Engineer: The target is bacterial dihydrofolate reductase: MQLIAIVAHDENLLIGRDGGLPWHIPEDLRHFKRVTTGYPILMGRKVFEEIGRKPLPNRRNVVLTSGHYPGIECYDAIDKALQALKEEDKVFVIGGGEIYRQLLENCTYMYVTLVEGMHDGDVFFPEYRHQLGSVWVEQAREIHEGYTFLEYKRS

The starting minibinder is: NRWAEEFGISEEAIDLVDDEFPEEFEWYRIYPIRGGGGTREERRERFRRFMLRLIRRYLERAPDENAEAVREMLRRLE

Co-folded model of the target and the binder:
Amino acid sequence: MQLIAIVAHDENLLIGRDGGLPWHIPEDLRHFKRVTTGYPILMGRKVFEEIGRKPLPNRRNVVLTSGHYPGIECYDAIDKALQALKEEDKVFVIGGGEIYRQLLENCTYMYVTLVEGMHDGDVFFPEYRHQLGSVWVEQAREIHEGYTFLEYKRS
Amino acid sequence: NRWAEEFGISEEAIDLVDDEFPEEFEWYRIYPIRGGGGTREERRERFRRFMLRLIRRYLERAPDENAEAVREMLRRLE
């Protein structure tokens, strides 16, 4: 089982803000759907509530919470979630900030959409940029106007 | 329903579109984690046009039994 982070963050590592993120990148929404469809997605309770308390279609949705949602696969600990997912080929960590902080060390790959600019907000991705070229080795780079798709593999 | 509250559109209309077109509606589920920028007016107008498009698509294929109720939803959005 390969644990993979997928994230869109700006130059300030912003990933979340009350009232919504300030960028609108339709190609990133297509990228997220294309990359994750057919694989499990692992998220915290706040992310599940932000997507409207319904599973994303065509993916196994797994929620980290001490609570429960009817018909939703929930675990109250990371080790329980990872044990339940052990037979899967790939699992995508989709947030939020606390979940990324706890799981990034277990991830062996990252899909990063780097959004141009620095914005104010509430939730940030863990700092990893001092590890580029050592822990994280760039595998792909696709430059667009205002954003870049990046892929990193843990060495 | 958070979209009804944010965009001022009836829960009935949102539930219809979400139930009938869940893969299309995914766009509005993931914008909190990927981005849904613009002014409040721009976001509201994009969502209104999205809803209009899918309600019209529903009417093109739906049996007559629901058509009048759904046409009323459409009229309120236009």

Analyst: Every structure and change in binding here is computed, not measured.

Engineer: The first mutant has phenylalanine in place of Tyr31, in helix 3, and glutamine in place of Glu42, in helix 4. Neither original holds a steady target contact. Is it predicted to attach better?

Analyst: No, less well, so the start remains the running best. Phe31 gains packing against target His24 and Leu29, which leaves the decline unexplained.

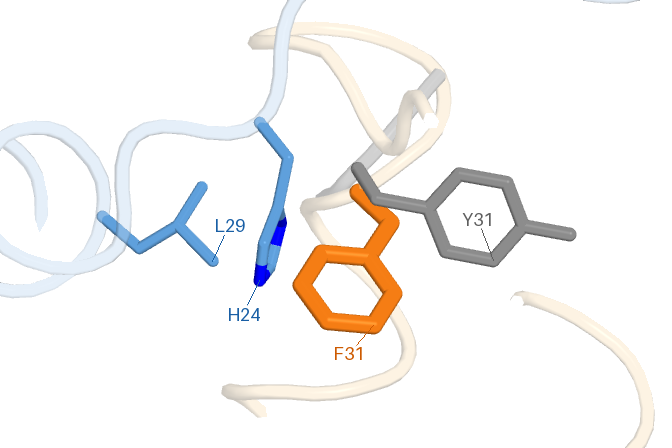
Phenylalanine in place of Tyr31 near target His24 and Leu29, with old side chains gray, new ones orange and target residues blue. Each close-up shows one of several predicted models, with close polar atoms joined by dashes; the text goes by what most predictions agree on, which may be fewer bonds.

Engineer: Take glutamate in place of Asp18, glutamine in place of Arg29 and histidine in place of Arg46. Asp18, in helix 2, pairs with target Lys54; Arg29 hydrogen-bonds to target Ile51's backbone; Arg46 touches target His24. Worse or better?

Analyst: Neither, by prediction, so nothing is kept. His46 loses contact, but Glu18 retains the salt bridge and Gln29 the hydrogen bond, suggesting that position 29 needs a donor more than a charge.

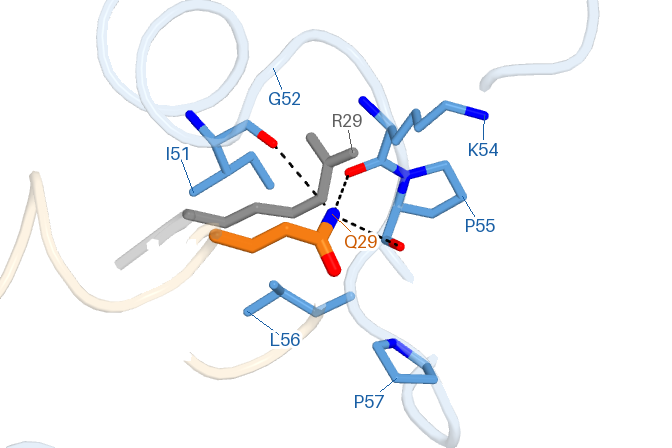
Glutamine in place of Arg29 beside target Ile51, Lys54 and Leu56.

Engineer: Next come leucine in place of Pro32, which rests on target Glu50, and serine in place of Thr39, a loop residue without steady contact. Do they help or hurt?

Analyst: They help in the model, and this becomes the running best. The pose shifts and Leu32 meets target Ile51. Leucine plausibly suits both that greasy neighbour and its own helix, though neither swap is isolated.

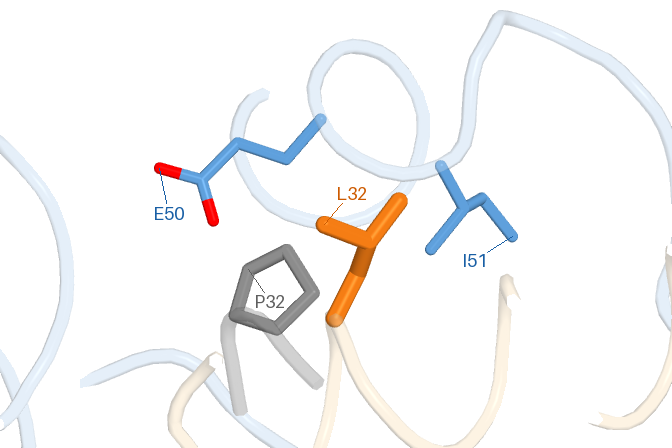
Leucine in place of Pro32 beside target Glu50 and Ile51.

Engineer: Consider lysine in place of Trp27, which lies against target Leu29, Arg30 and Lys33, and aspartate in place of Glu78, at the free end. Is binding preserved, improved or reduced?

Analyst: Predicted binding is greatly reduced, and both are dropped. Lys27 sits close to target Arg30, so repulsion between positive charges probably contributes.

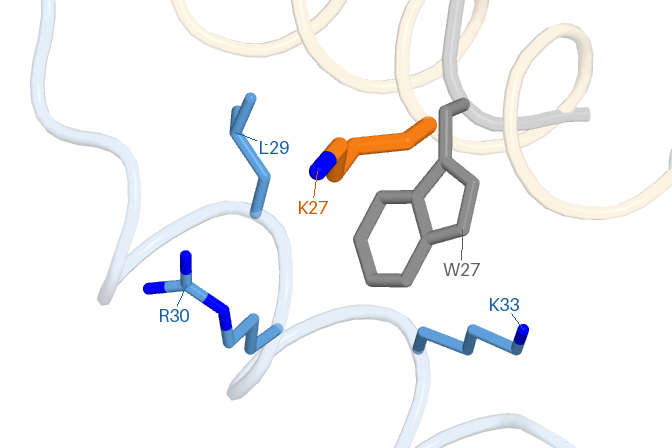
Lysine in place of Trp27 near target Leu29, Arg30 and Lys33.

Engineer: What about serine in place of Asp18 and tyrosine in place of Arg40? The originals only graze target Lys54 and Gly19, respectively. Is complex formation favoured or disfavoured?

Analyst: Neither, as computed, and the running best stands. Ser18 still brushes that lysine and Tyr40 has no steady partner. There was apparently little to lose.

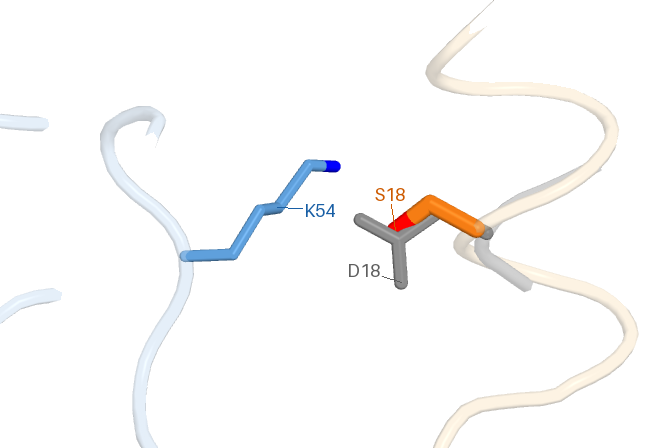
Serine in place of Asp18 near target Lys54.

Engineer: Now glutamate in place of Trp27, on that same patch, and tyrosine in place of Ile30, which nestles against target Leu29, Phe32, Lys33 and Leu56. Does the modelled binder attach better?

Analyst: No, far less well, so the mutant is discarded. Glu27 hardly reaches target Leu29, while Tyr30 adds a hydrogen bond to target Arg59. Tyrosine may be too bulky for this largely hydrophobic spot, but the swaps aren't separated.

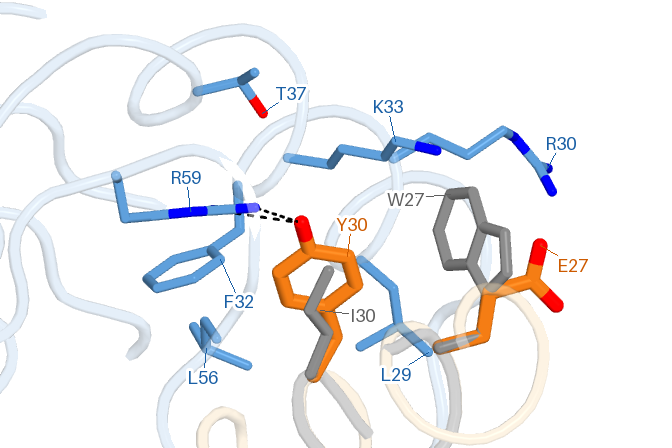
Tyrosine in place of Ile30 and glutamate in place of Trp27, near target Leu29, Phe32 and Arg59.

Engineer: Suppose proline in place of Asp18, phenylalanine in place of Arg29 and phenylalanine in place of Arg34. Asp18 skims target Lys54, Arg29 bonds to target Ile51, and Arg34 to target Asp28 and Thr113. Worse or better?

Analyst: Far worse in the prediction, with no reliable placement, so none stays. Phenylalanine can't replace either arginine's polar bonds, and proline may disrupt helix 2.

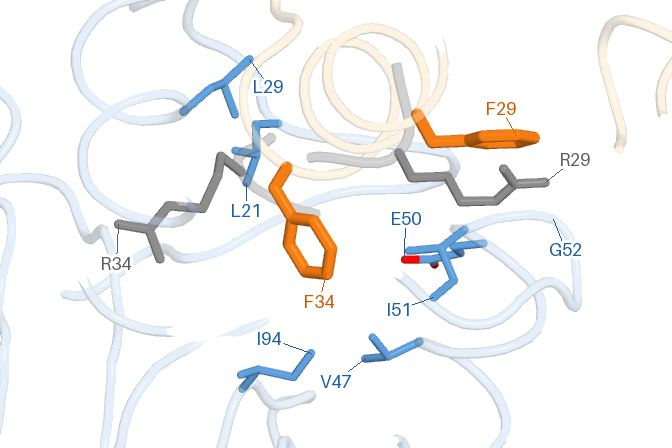
Phenylalanines in place of Arg34 and Arg29, near target Leu21, Leu29 and Ile51.

Engineer: Another mutant has glutamate in place of Asp18, glutamate in place of Trp27 and alanine in place of Gly35. The first two originals sit as before; Gly35, in a loop, bonds to target Leu21's backbone. Help or hurt?

Analyst: The set is predicted to help and becomes the running best. Glu18 forms a salt bridge with target Lys54, Glu27 touches target Leu29, and Ala35 meets target Trp23. Acids plausibly suit this lysine- and arginine-rich surface. No swap earns sole credit, but Tyr30 now looks the likelier culprit earlier.

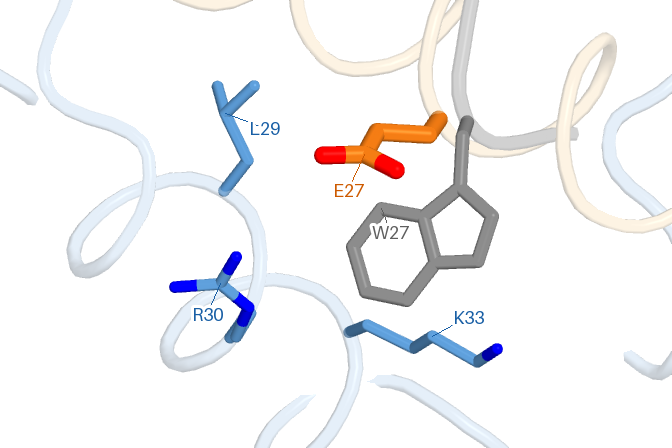
Glutamate in place of Trp27 near target Leu29, Arg30 and Lys33.

Engineer: Then phenylalanine in place of Tyr31, glycine in place of Ala35 and threonine in place of Ser39. Tyr31 now contacts target His24 and Leu29, Ala35 target Trp23, and Ser39 faintly target Asp18 and Gly19. What happens to binding?

Analyst: It is preserved in the model, and the running best stays. Phe31 keeps both contacts, Gly35 loosens and Thr39 has none that lasts. Neither the tyrosine hydroxyl nor the alanine methyl seems essential.

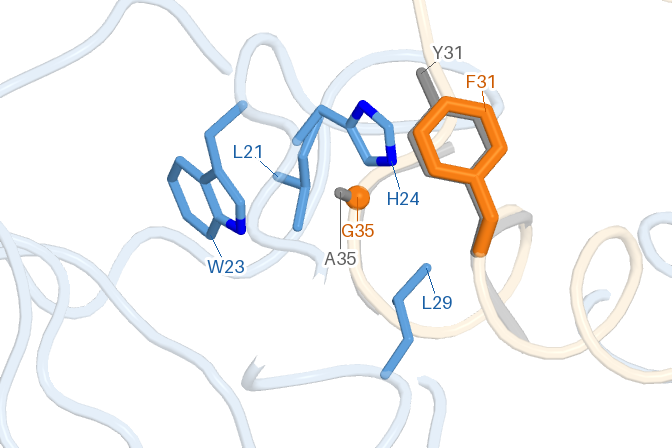
Phenylalanine in place of Tyr31 and glycine in place of Ala35, near target Trp23, His24 and Leu29.

Engineer: How about methionine in place of Trp3, glutamine in place of Glu5 and isoleucine in place of Glu18? In helix 1, Trp3 covers target Ile51 and Gly52. The glutamates pair with target Arg53 and Lys54, respectively. Is the complex favoured?

Analyst: Disfavoured, by prediction, so these go no further. All three positions lose steady contact, and binder Arg2 releases target Glu49. The ring and acids probably secure this target loop together.

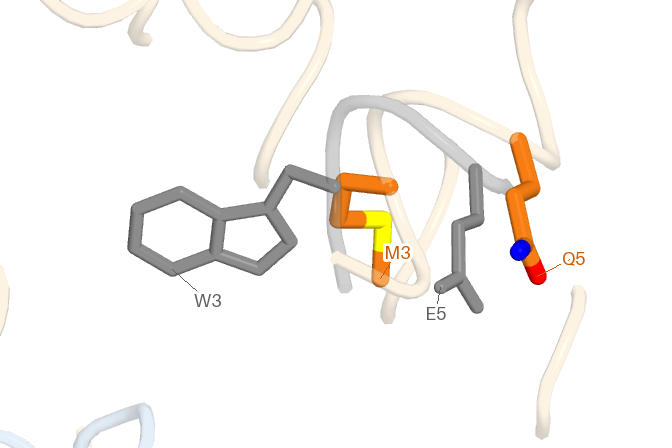
Methionine in place of Trp3 and glutamine in place of Glu5, with the old binder overlaid on the new pose and no target residue close enough to draw.

Engineer: Take arginine in place of Glu5, alanine in place of Leu32 and valine in place of Ala35. The originals engage, in order, target Arg53, target Glu50 and Ile51, and target Trp23. Is attachment expected to improve?

Analyst: No, it falls sharply, and nothing carries forward. Ala32 keeps its neighbours with less surface, Val35 moves to target Leu21, and Arg5 loses the salt bridge. Charge reversal and thinner packing may both cost.

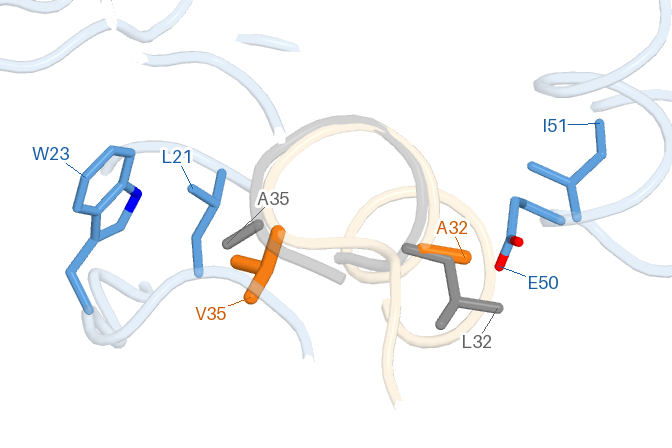
Valine in place of Ala35 and alanine in place of Leu32, near target Leu21, Trp23, Glu50 and Ile51.

Engineer: Would tryptophan in place of Arg29 and isoleucine in place of Tyr31 be worse or better? Arg29 touches target Ile51 and Leu56, and Tyr31 target His24 and Leu29.

Analyst: Much worse as modelled, so both are left behind. No dependable pose emerges; possibly the rigid ring can't reproduce arginine's reach to the target backbone.

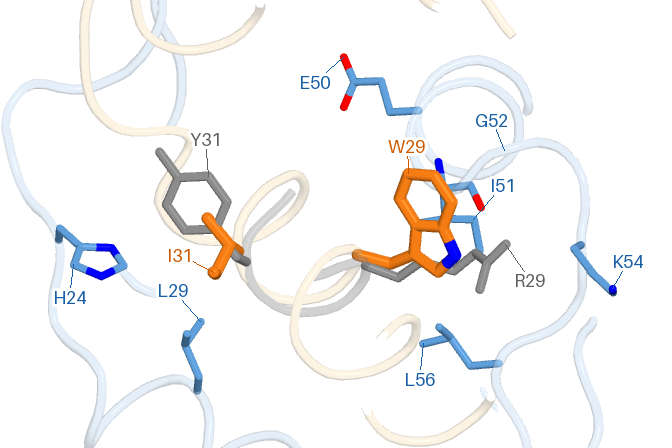
Tryptophan in place of Arg29 and isoleucine in place of Tyr31, near target His24, Leu29 and Ile51.

Engineer: Does it help or hurt to have tyrosine in place of Glu23, which grazes target Lys33, and phenylalanine in place of Arg29, the hydrogen-bond donor to target Ile51?

Analyst: It is predicted to hurt badly, and the running best holds. Tyr23 stays marginal. Phe29 lies against target Ile51, Lys54 and Leu56 without the hydrogen bond, which packing apparently can't replace.

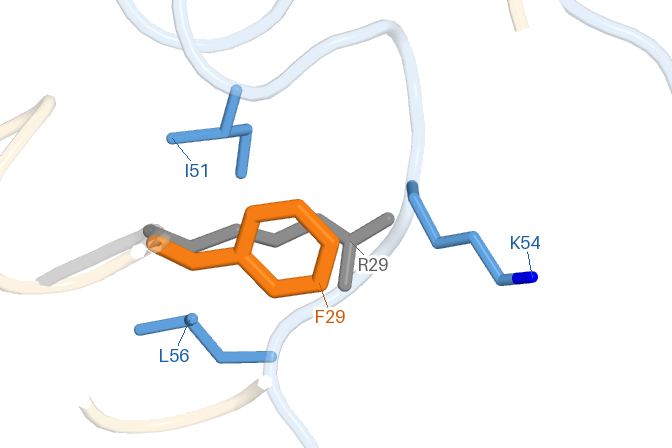
Phenylalanine in place of Arg29 beside target Ile51, Lys54 and Leu56.

Engineer: Consider isoleucine in place of Glu5, aspartate in place of Glu26 and glutamine in place of Arg34. Their salt bridges go, in order, to target Arg53, target Lys33 and Arg59, and target Asp28. Is binding preserved?

Analyst: Computed binding is heavily reduced, so none is adopted. Ile5 disengages and Asp26 bridges only to target Arg59. Gln34 hydrogen-bonds to target Asp28 but loses arginine's contacts with target Val7, Ala8, Leu29, Phe32 and Thr113. That pocket probably needs both length and charge.

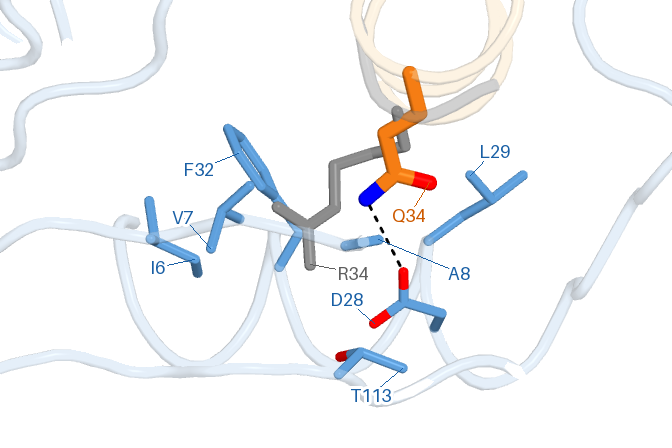
Glutamine in place of Arg34 near target Asp28, Phe32 and Thr113.

Engineer: What of isoleucine in place of Trp3, against target Ile51 and Gly52, and arginine in place of Ile30, beside target Phe32 and Leu56? Favoured or disfavoured?

Analyst: Strongly disfavoured in the model, with no trustworthy pose, so neither stays. Arg30 would likely bury charge among hydrophobic residues, close to target Lys33 and Arg59.

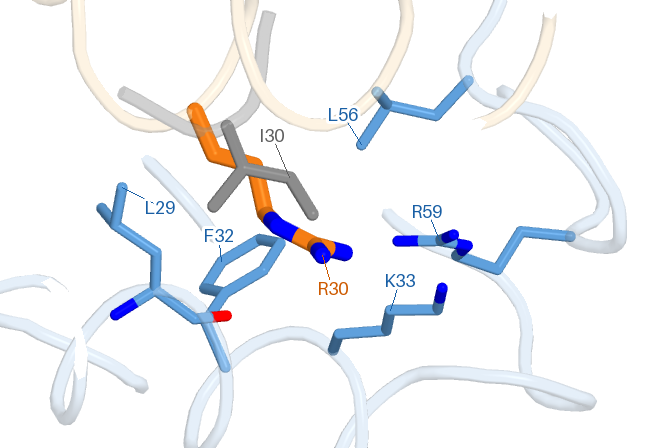
Arginine in place of Ile30, overlaid on the earlier pose, near target Phe32, Lys33, Leu56 and Arg59.

Engineer: Take lysine in place of Glu27, tryptophan in place of Arg34 and proline in place of Ala35. The originals contact target Leu29, the Asp28 pocket and Trp23, respectively. Is attachment better?

Analyst: No, it is predicted to be far weaker, and the binder can't be placed reliably. Losing Arg34's salt bridge and adding lysine near target Arg30 are both plausible causes, so the running best stays.

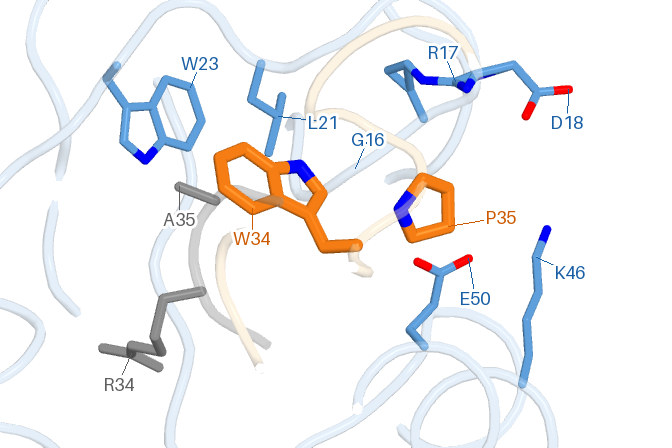
Tryptophan in place of Arg34 and proline in place of Ala35, overlaid on the earlier pose, near target Leu21 and Trp23.

Engineer: Which design comes out best overall?

Analyst: The one carrying Glu18, Glu27, Leu32, Ala35 and Ser39, predicted to bind far better than the start: NRWAEEFGISEEAIDLVEDEFPEEFEEYRIYLIRAGGGSREERRERFRRFMLRLIRRYLERAPDENAEAVREMLRRLE

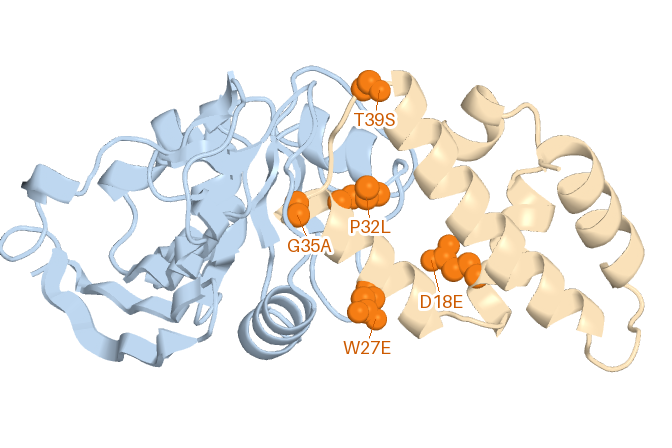
The final complex, target pale blue and binder pale orange, with side chains that differ from the start as orange spheres.

Engineer: So what does this target want from a binder?

Analyst: The predictions favour an interface centred on binder helix 3, though every mutant combined swaps, so individual roles are inferred. Arg34 reaches target Asp28 and Thr113, and position 29 donates a hydrogen bond to target Ile51's backbone. Aliphatic side chains at 30, 32 and 33 cover target Phe32, Ile51 and Leu56, with aromatic rings at 3 and 31 alongside. Acids at 5, 15, 18 and 26 meet target Arg53, Lys54, Lys33 and Arg59.

The predictions disfavour aromatics at 29, lysine at 27, bulk or positive charge at 30, and giving up Arg34, Trp3 or Glu5.